User: The target is dihydroneopterin aldolase from a Marinimicrobia bacterium: MYKFLIKEIKIFGYHGVYQEEIKNGQNFYITISYKNILNKKSTIKLENTIDYSEVVKIVSKRFNFRRYNLMENLSKDIHSDIKNNFNVKDLSVEIKKHNPAVGNDVKYISTIYNG

The starting antibody Fv, numbered sequentially along each chain: VH: EVQLQQSGPELVKPGASVKMSCKASGYIFTYNYMHWVKQKPGQGLEWIGYILTDSGKTKYNEKFKGKATLTSDKSSSTAYMELSSLTSEDSAVYYCARLQQQDYWGQGTLVTVSA VL: DIVMTQSPATLSVTPGDRVSLSCRASQSIDQDLHWYRQKSHESPRLLIKYASFLESGIPSRFSGSGSGSDFTLSINSVEPEDVGVYYCQNAYDGPATFGSGTKLEIK

All structures and effects on binding here are computed, not measured, and reflect how a structure prediction model judges the interface.

What does heavy Tyr31Ile do?

Model: It comes out behind in the prediction, so the starting design remains the current lead. Heavy Tyr31, in CDR-H1, lies across Val56, Lys57 and Ser60 of a target helix. Isoleucine keeps the backbone hydrogen bond to target Asn64, but its side chain reaches only Ser60. It is probably too short to cover this patch.

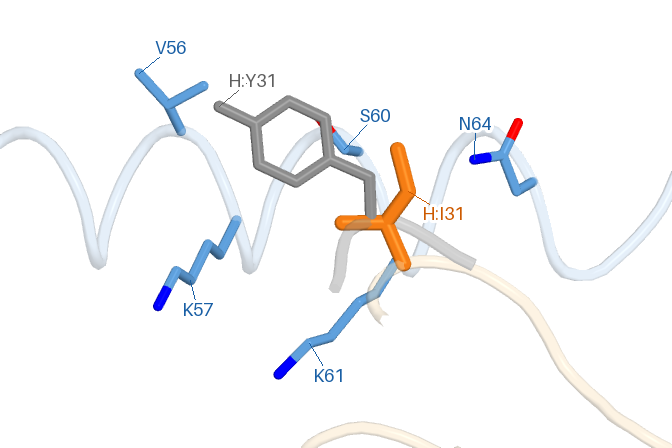
Heavy Tyr31Ile by target Val56, Lys57 and Ser60, with the old side chain gray, the new one orange and target residues blue. Throughout, dashed lines are the polar contacts of just the one model drawn; the description keeps to bonds found in a majority of the models.

User: What about heavy Tyr31Asn/Tyr33Arg with light Phe53Ile/Gly94Lys?

Model: This mutant is far less likely to bind, by the model, which cannot place it reliably. It removes the rings at heavy 31, at heavy 33 (against target Lys61 and Phe65) and at light 53 (against target Gln19, Ile22 and Lys23). It also brings positive charge to a site rich in lysine and arginine. Either could hurt, but no single swap can be blamed.

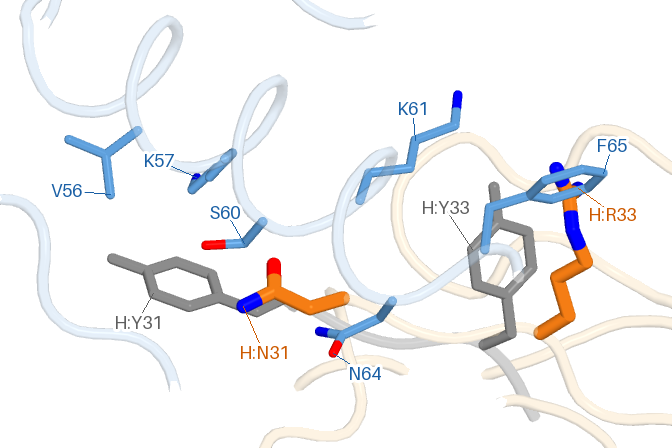
Heavy Tyr31Asn/Tyr33Arg with target Val56, Lys57, Ser60, Lys61, Asn64 and Phe65.

User: And light Lys49Asp?

Model: Predicted affinity decreases. This framework lysine rests against target Lys23 and hydrogen-bonds to its backbone and to target Tyr14. Aspartate trades all that for a salt bridge with target Arg67, and the binder shifts position. The new charge pair apparently cannot replace the long side chain's contacts.

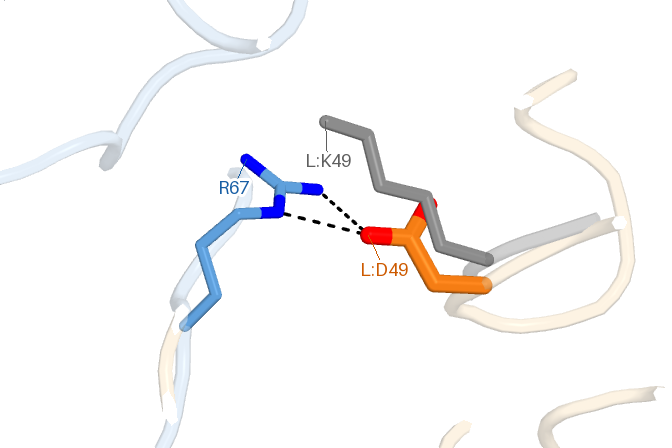
Light Lys49Asp with target Arg67, the old binder laid onto the new pose.

User: How does heavy Tyr31Asp fare?

Model: Computed binding goes down sharply. Only the backbone bond to target Asn64 survives at this position. Aspartate loses the ring's contacts with target Val56, Lys57 and Ser60 and forms no salt bridge in return, suggesting that this spot needs nonpolar coverage more than charge.

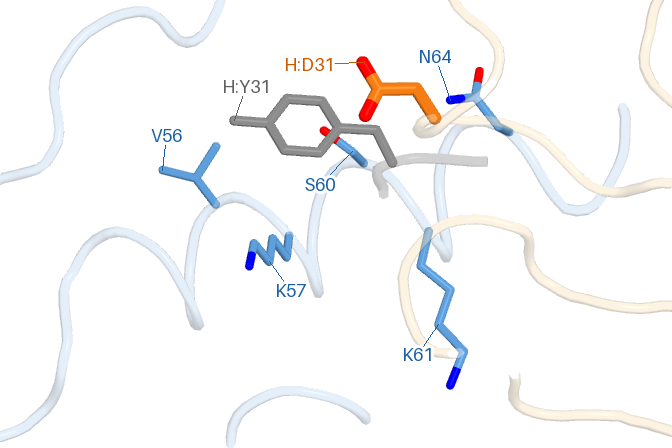
Heavy Tyr31Asp with target Val56, Lys57, Ser60 and Asn64.

User: What happens with light Tyr92Trp?

Model: It is predicted to be harmless, with no gain, so the current lead stays. Both rings only graze target Arg66 from CDR-L3, which probably leaves the extra bulk little to do.

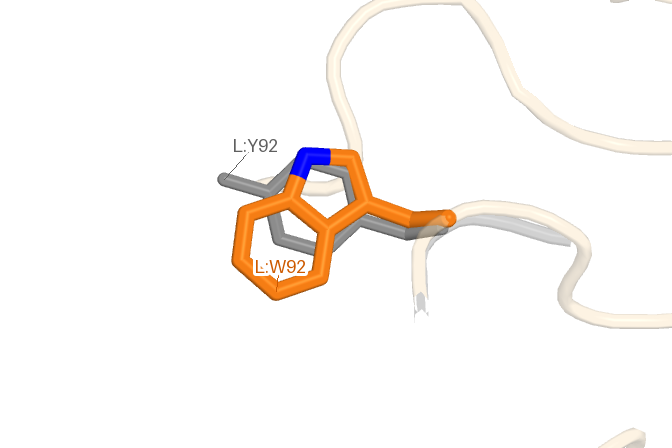
Light Tyr92Trp, with no target residue close enough to be drawn.

User: And heavy Tyr31Phe?

Model: It comes out level in the prediction and is not kept. Phenylalanine covers the same target Val56, Lys57 and Ser60 and preserves the backbone bond to Asn64, so tyrosine's hydroxyl looks dispensable.

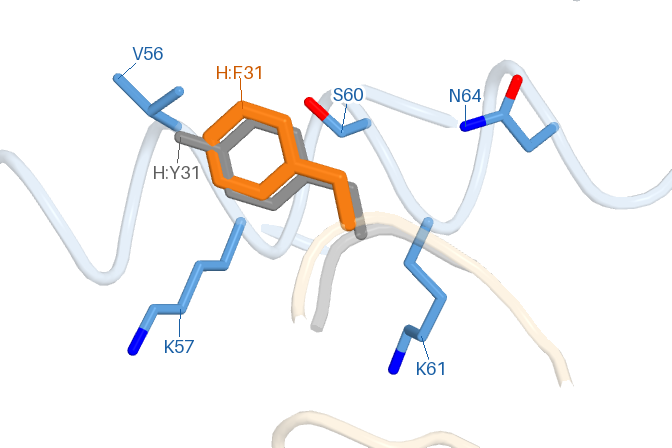
Heavy Tyr31Phe with target Val56, Lys57, Ser60 and Asn64.

User: What about heavy Tyr31Ile/Tyr33Gly/Ser55Gly with light Tyr50Asn?

Model: The mutant falls far behind in the prediction, with no trustworthy placement on the target. Heavy Tyr31Ile is already unfavorable alone. Here the design also loses heavy Tyr33 and light Tyr50, which lies against target Tyr14, Ile22 and Arg67, while heavy Ser55 only skims target Lys61. Shedding so much aromatic surface is a plausible cause, though the swaps cannot be separated.

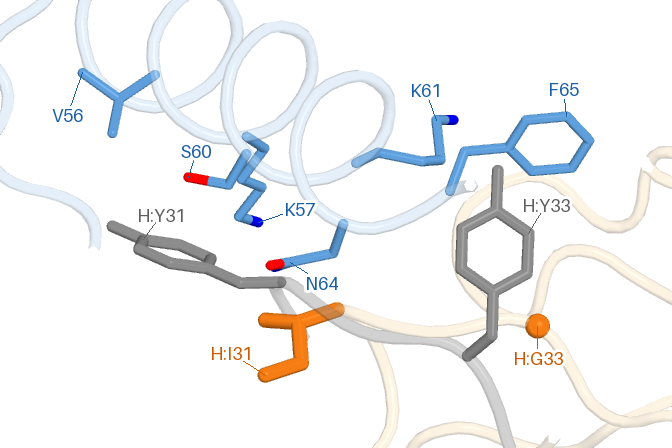
Heavy Tyr31Ile/Tyr33Gly with target Val56, Lys57, Ser60, Lys61, Asn64 and Phe65.

User: What does heavy Leu52Asp do?

Model: Predicted affinity increases, and this mutant becomes the current lead. The CDR-H2 leucine hardly meets target Lys61, whereas aspartate sits against it and forms a salt bridge. That pairing probably outweighs losses elsewhere, including heavy Tyr31's contact with target Val56. Heavy Gln102 also gains a hydrogen bond to target Tyr14.

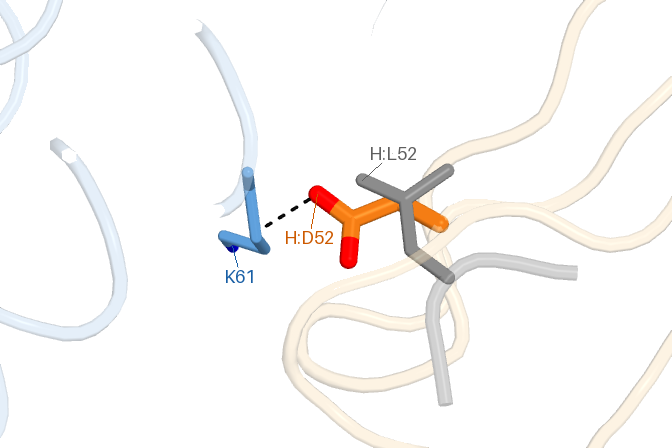
Heavy Leu52Asp with target Lys61.

User: How about heavy Gln101Thr with light Asp32Arg/Phe53Gln/Gly94Asp?

Model: Computed binding drops steeply, and the model finds no dependable arrangement for the complex. In the current lead, heavy Gln101 reaches from CDR-H3 to hydrogen-bond with target His15 and the backbone of Tyr14 and Phe63, which threonine may be too short to do. Light Asp32Arg replaces the partner of target Arg67 with a like charge, and light 53 loses its ring. Light Gly94 makes only glancing contact. Each swap's share is unknown.

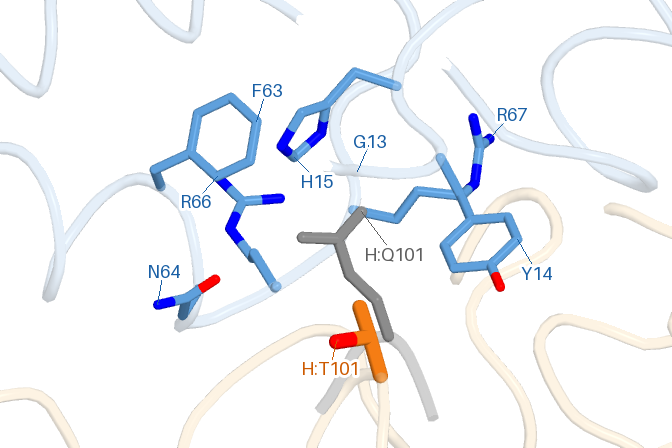
Heavy Gln101Thr with target Tyr14, His15, Phe63 and Arg67.

User: And heavy Tyr50Gln?

Model: That swap is predicted to be harmful. This CDR-H2 tyrosine presses against target Phe65, while glutamine merely brushes it. A flexible polar side chain is probably a poor substitute for a ring beside that hydrophobic residue.

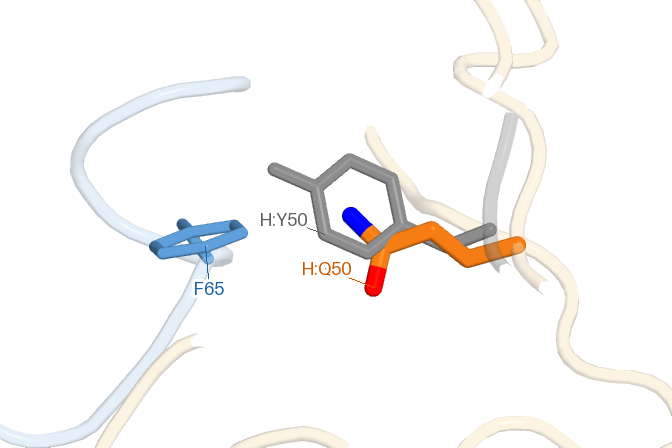
Heavy Tyr50Gln with target Phe65.

User: What comes of light Asp93Gln?

Model: Predicted affinity is about the same, and aspartate stays. It only skirts target Phe65 and Arg66 in the current lead, and glutamine likewise skirts Arg66, so little seems to be at stake in this pose.

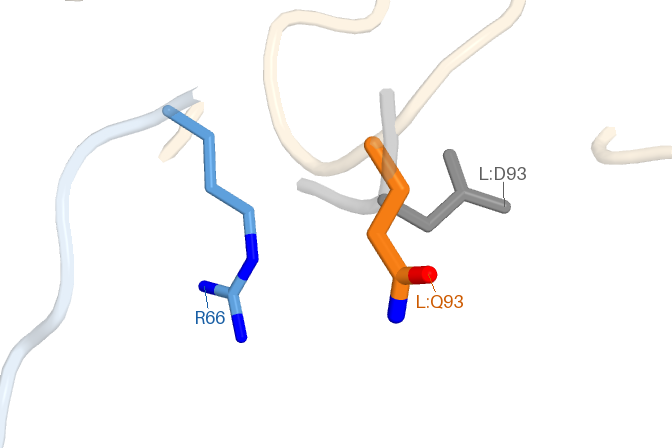
Light Asp93Gln with target Arg66.

User: What about heavy Tyr31Leu?

Model: Computed binding holds steady, and the current lead is unchanged. Leucine matches tyrosine's present contacts with target Lys57 and Ser60 and the backbone bond to Asn64. A ring therefore seems optional if a nonpolar side chain reaches Lys57. Isoleucine, branched nearer the backbone, misses it, although that comparison uses the starting design.

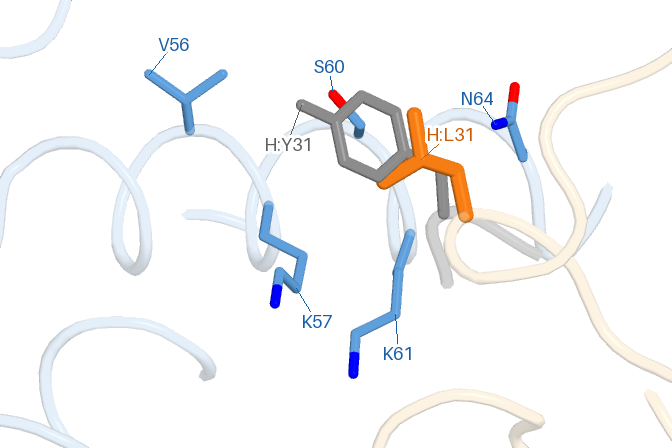
Heavy Tyr31Leu with target Lys57, Ser60 and Asn64.

User: And light Tyr92Phe?

Model: The mutant is about as likely to bind, by the model, and is not carried forward. In the current lead this position hydrogen-bonds to target Arg66 through its own backbone, which phenylalanine does equally well.

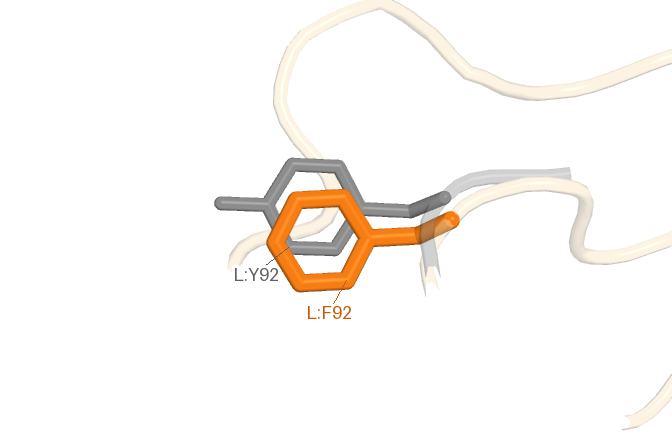
Light Tyr92Phe, with no target residue near enough to show.

User: How does heavy Tyr31Phe/Ser55Asp with light Gln31Asp/Tyr92Val do?

Model: It comes out behind in the prediction. Heavy Phe31 keeps tyrosine's contacts, and the new aspartates form salt bridges, heavy Asp55 with target Lys61 and light Asp31 with target Arg67. However, light Asp32 switches from target Arg67 to Arg66, light Val92 loses the backbone bond to Arg66, and light Phe53 leaves target Lys23. The culprit is unclear, but extra salt bridges evidently do not guarantee a gain.

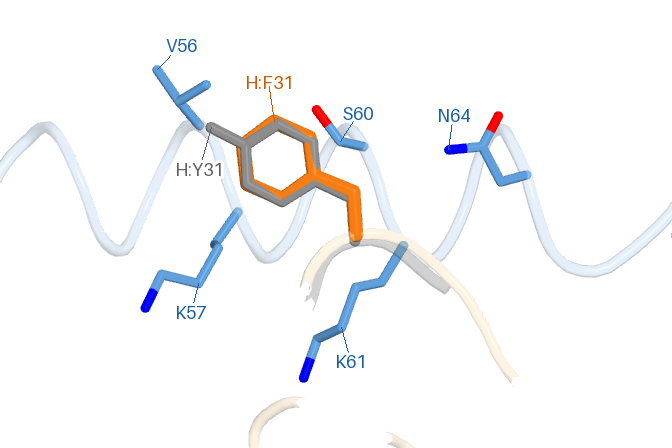
Heavy Tyr31Phe with target Lys57, Ser60 and Asn64.

User: What does heavy Gln100Arg do?

Model: It is predicted to be helpful and joins heavy Leu52Asp in the current lead. The CDR-H3 glutamine touches target Asn64 and hydrogen-bonds to its backbone, while arginine lies along target Phe65 and Arg66 instead. Heavy Gln101 regains its hold on Arg66 and heavy Tyr31 on target Val56, though heavy Gln102 lets go of target Tyr14. Arginine's length and flat tip may provide enough contact to offset the nearby positive charge.

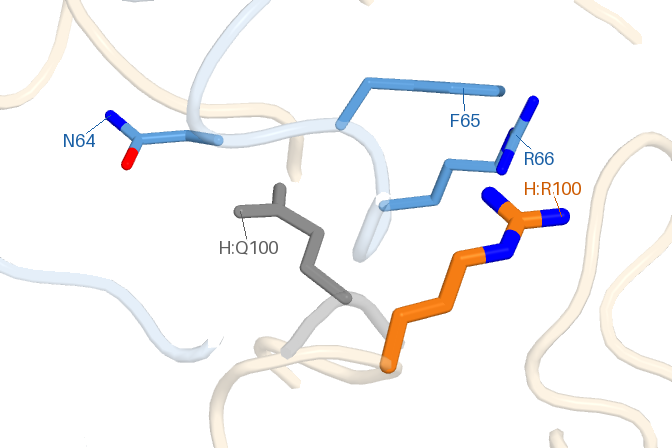
Heavy Gln100Arg with target Asn64, Phe65 and Arg66.

User: And heavy Ile28Thr/Thr30Val/Gln102Ala with light Tyr50Ser?

Model: Computed binding goes up, and all four swaps enter the current lead. Heavy Val30 settles against target Lys57, which threonine only grazes. Heavy 28 has no lasting contact either way, and heavy Ala102 gives up a faint one with target Asn64. Light Ser50 loses most of tyrosine's contact with target Ile22 and Arg67, so that ring is dispensable in this combination. The valine may help, but the contacts do not fully explain the gain, and no swap is isolated.

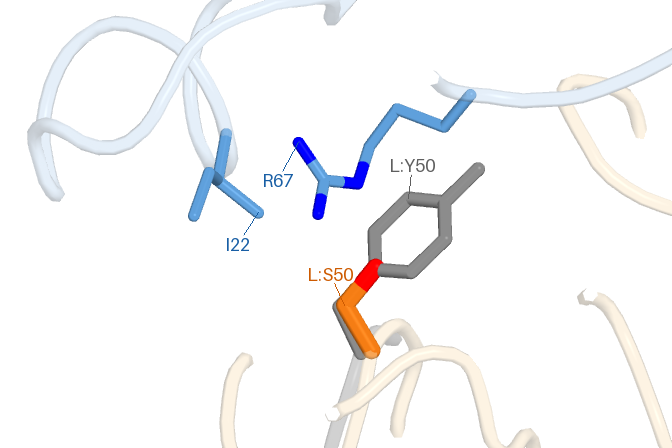
Light Tyr50Ser with target Ile22 and Arg67.

User: What about light Asp32Asn?

Model: Predicted affinity barely moves, so aspartate stays. Its salt bridge from CDR-L1 to target Arg67 becomes a hydrogen bond, suggesting that a neutral polar partner is enough.

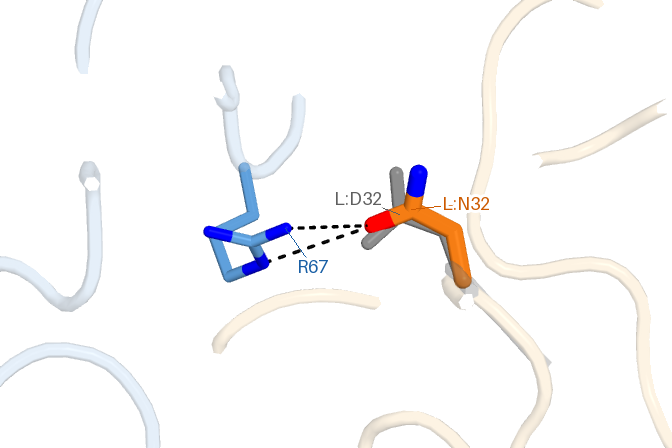
Light Asp32Asn with target Arg67.

User: Which design is best overall, and what does this target want?

Model: The best carries heavy Ile28Thr/Thr30Val/Leu52Asp/Gln100Arg/Gln102Ala and light Tyr50Ser. It comes out far ahead of the start in the prediction, with a confidently modelled interface: VH: EVQLQQSGPELVKPGASVKMSCKASGYTFVYNYMHWVKQKPGQGLEWIGYIDTDSGKTKYNEKFKGKATLTSDKSSSTAYMELSSLTSEDSAVYYCARLRQADYWGQGTLVTVSA VL: DIVMTQSPATLSVTPGDRVSLSCRASQSIDQDLHWYRQKSHESPRLLIKSASFLESGIPSRFSGSGSGSDFTLSINSVEPEDVGVYYCQNAYDGPATFGSGTKLEIK

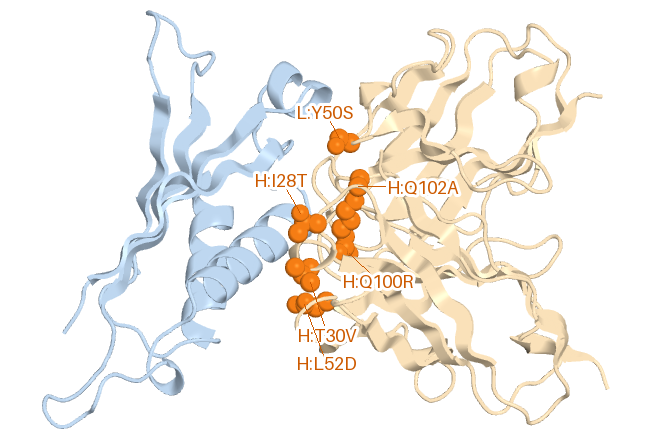
The whole final complex, target pale blue and binder pale orange, with side chains that differ from the start as orange spheres.

Along the target helix, the predictions favor tyrosine, phenylalanine or leucine at heavy 31, reaching Lys57 and Ser60, and aspartate at heavy 52, pairing with Lys61 beside heavy Asp54. Around target Phe65 and Arg66, they favor tyrosine at heavy 50 and arginine at heavy 100. On the light chain, they favor keeping Lys49 against target Lys23 and offering target Arg67 aspartate or asparagine at position 32.

Heavy Tyr33, heavy Gln101 and light Phe53 also carry the modelled interface and look worth keeping, although they are only ever changed in groups. Light 92 accepts other rings, and light 93 tolerates glutamine in an earlier lead.

The predictions argue against isoleucine or aspartate at heavy 31, glutamine at heavy 50, and stripping several contacting rings at once. Although the site is positively charged, they favor an added acid only where it finds a partner without giving up close contacts.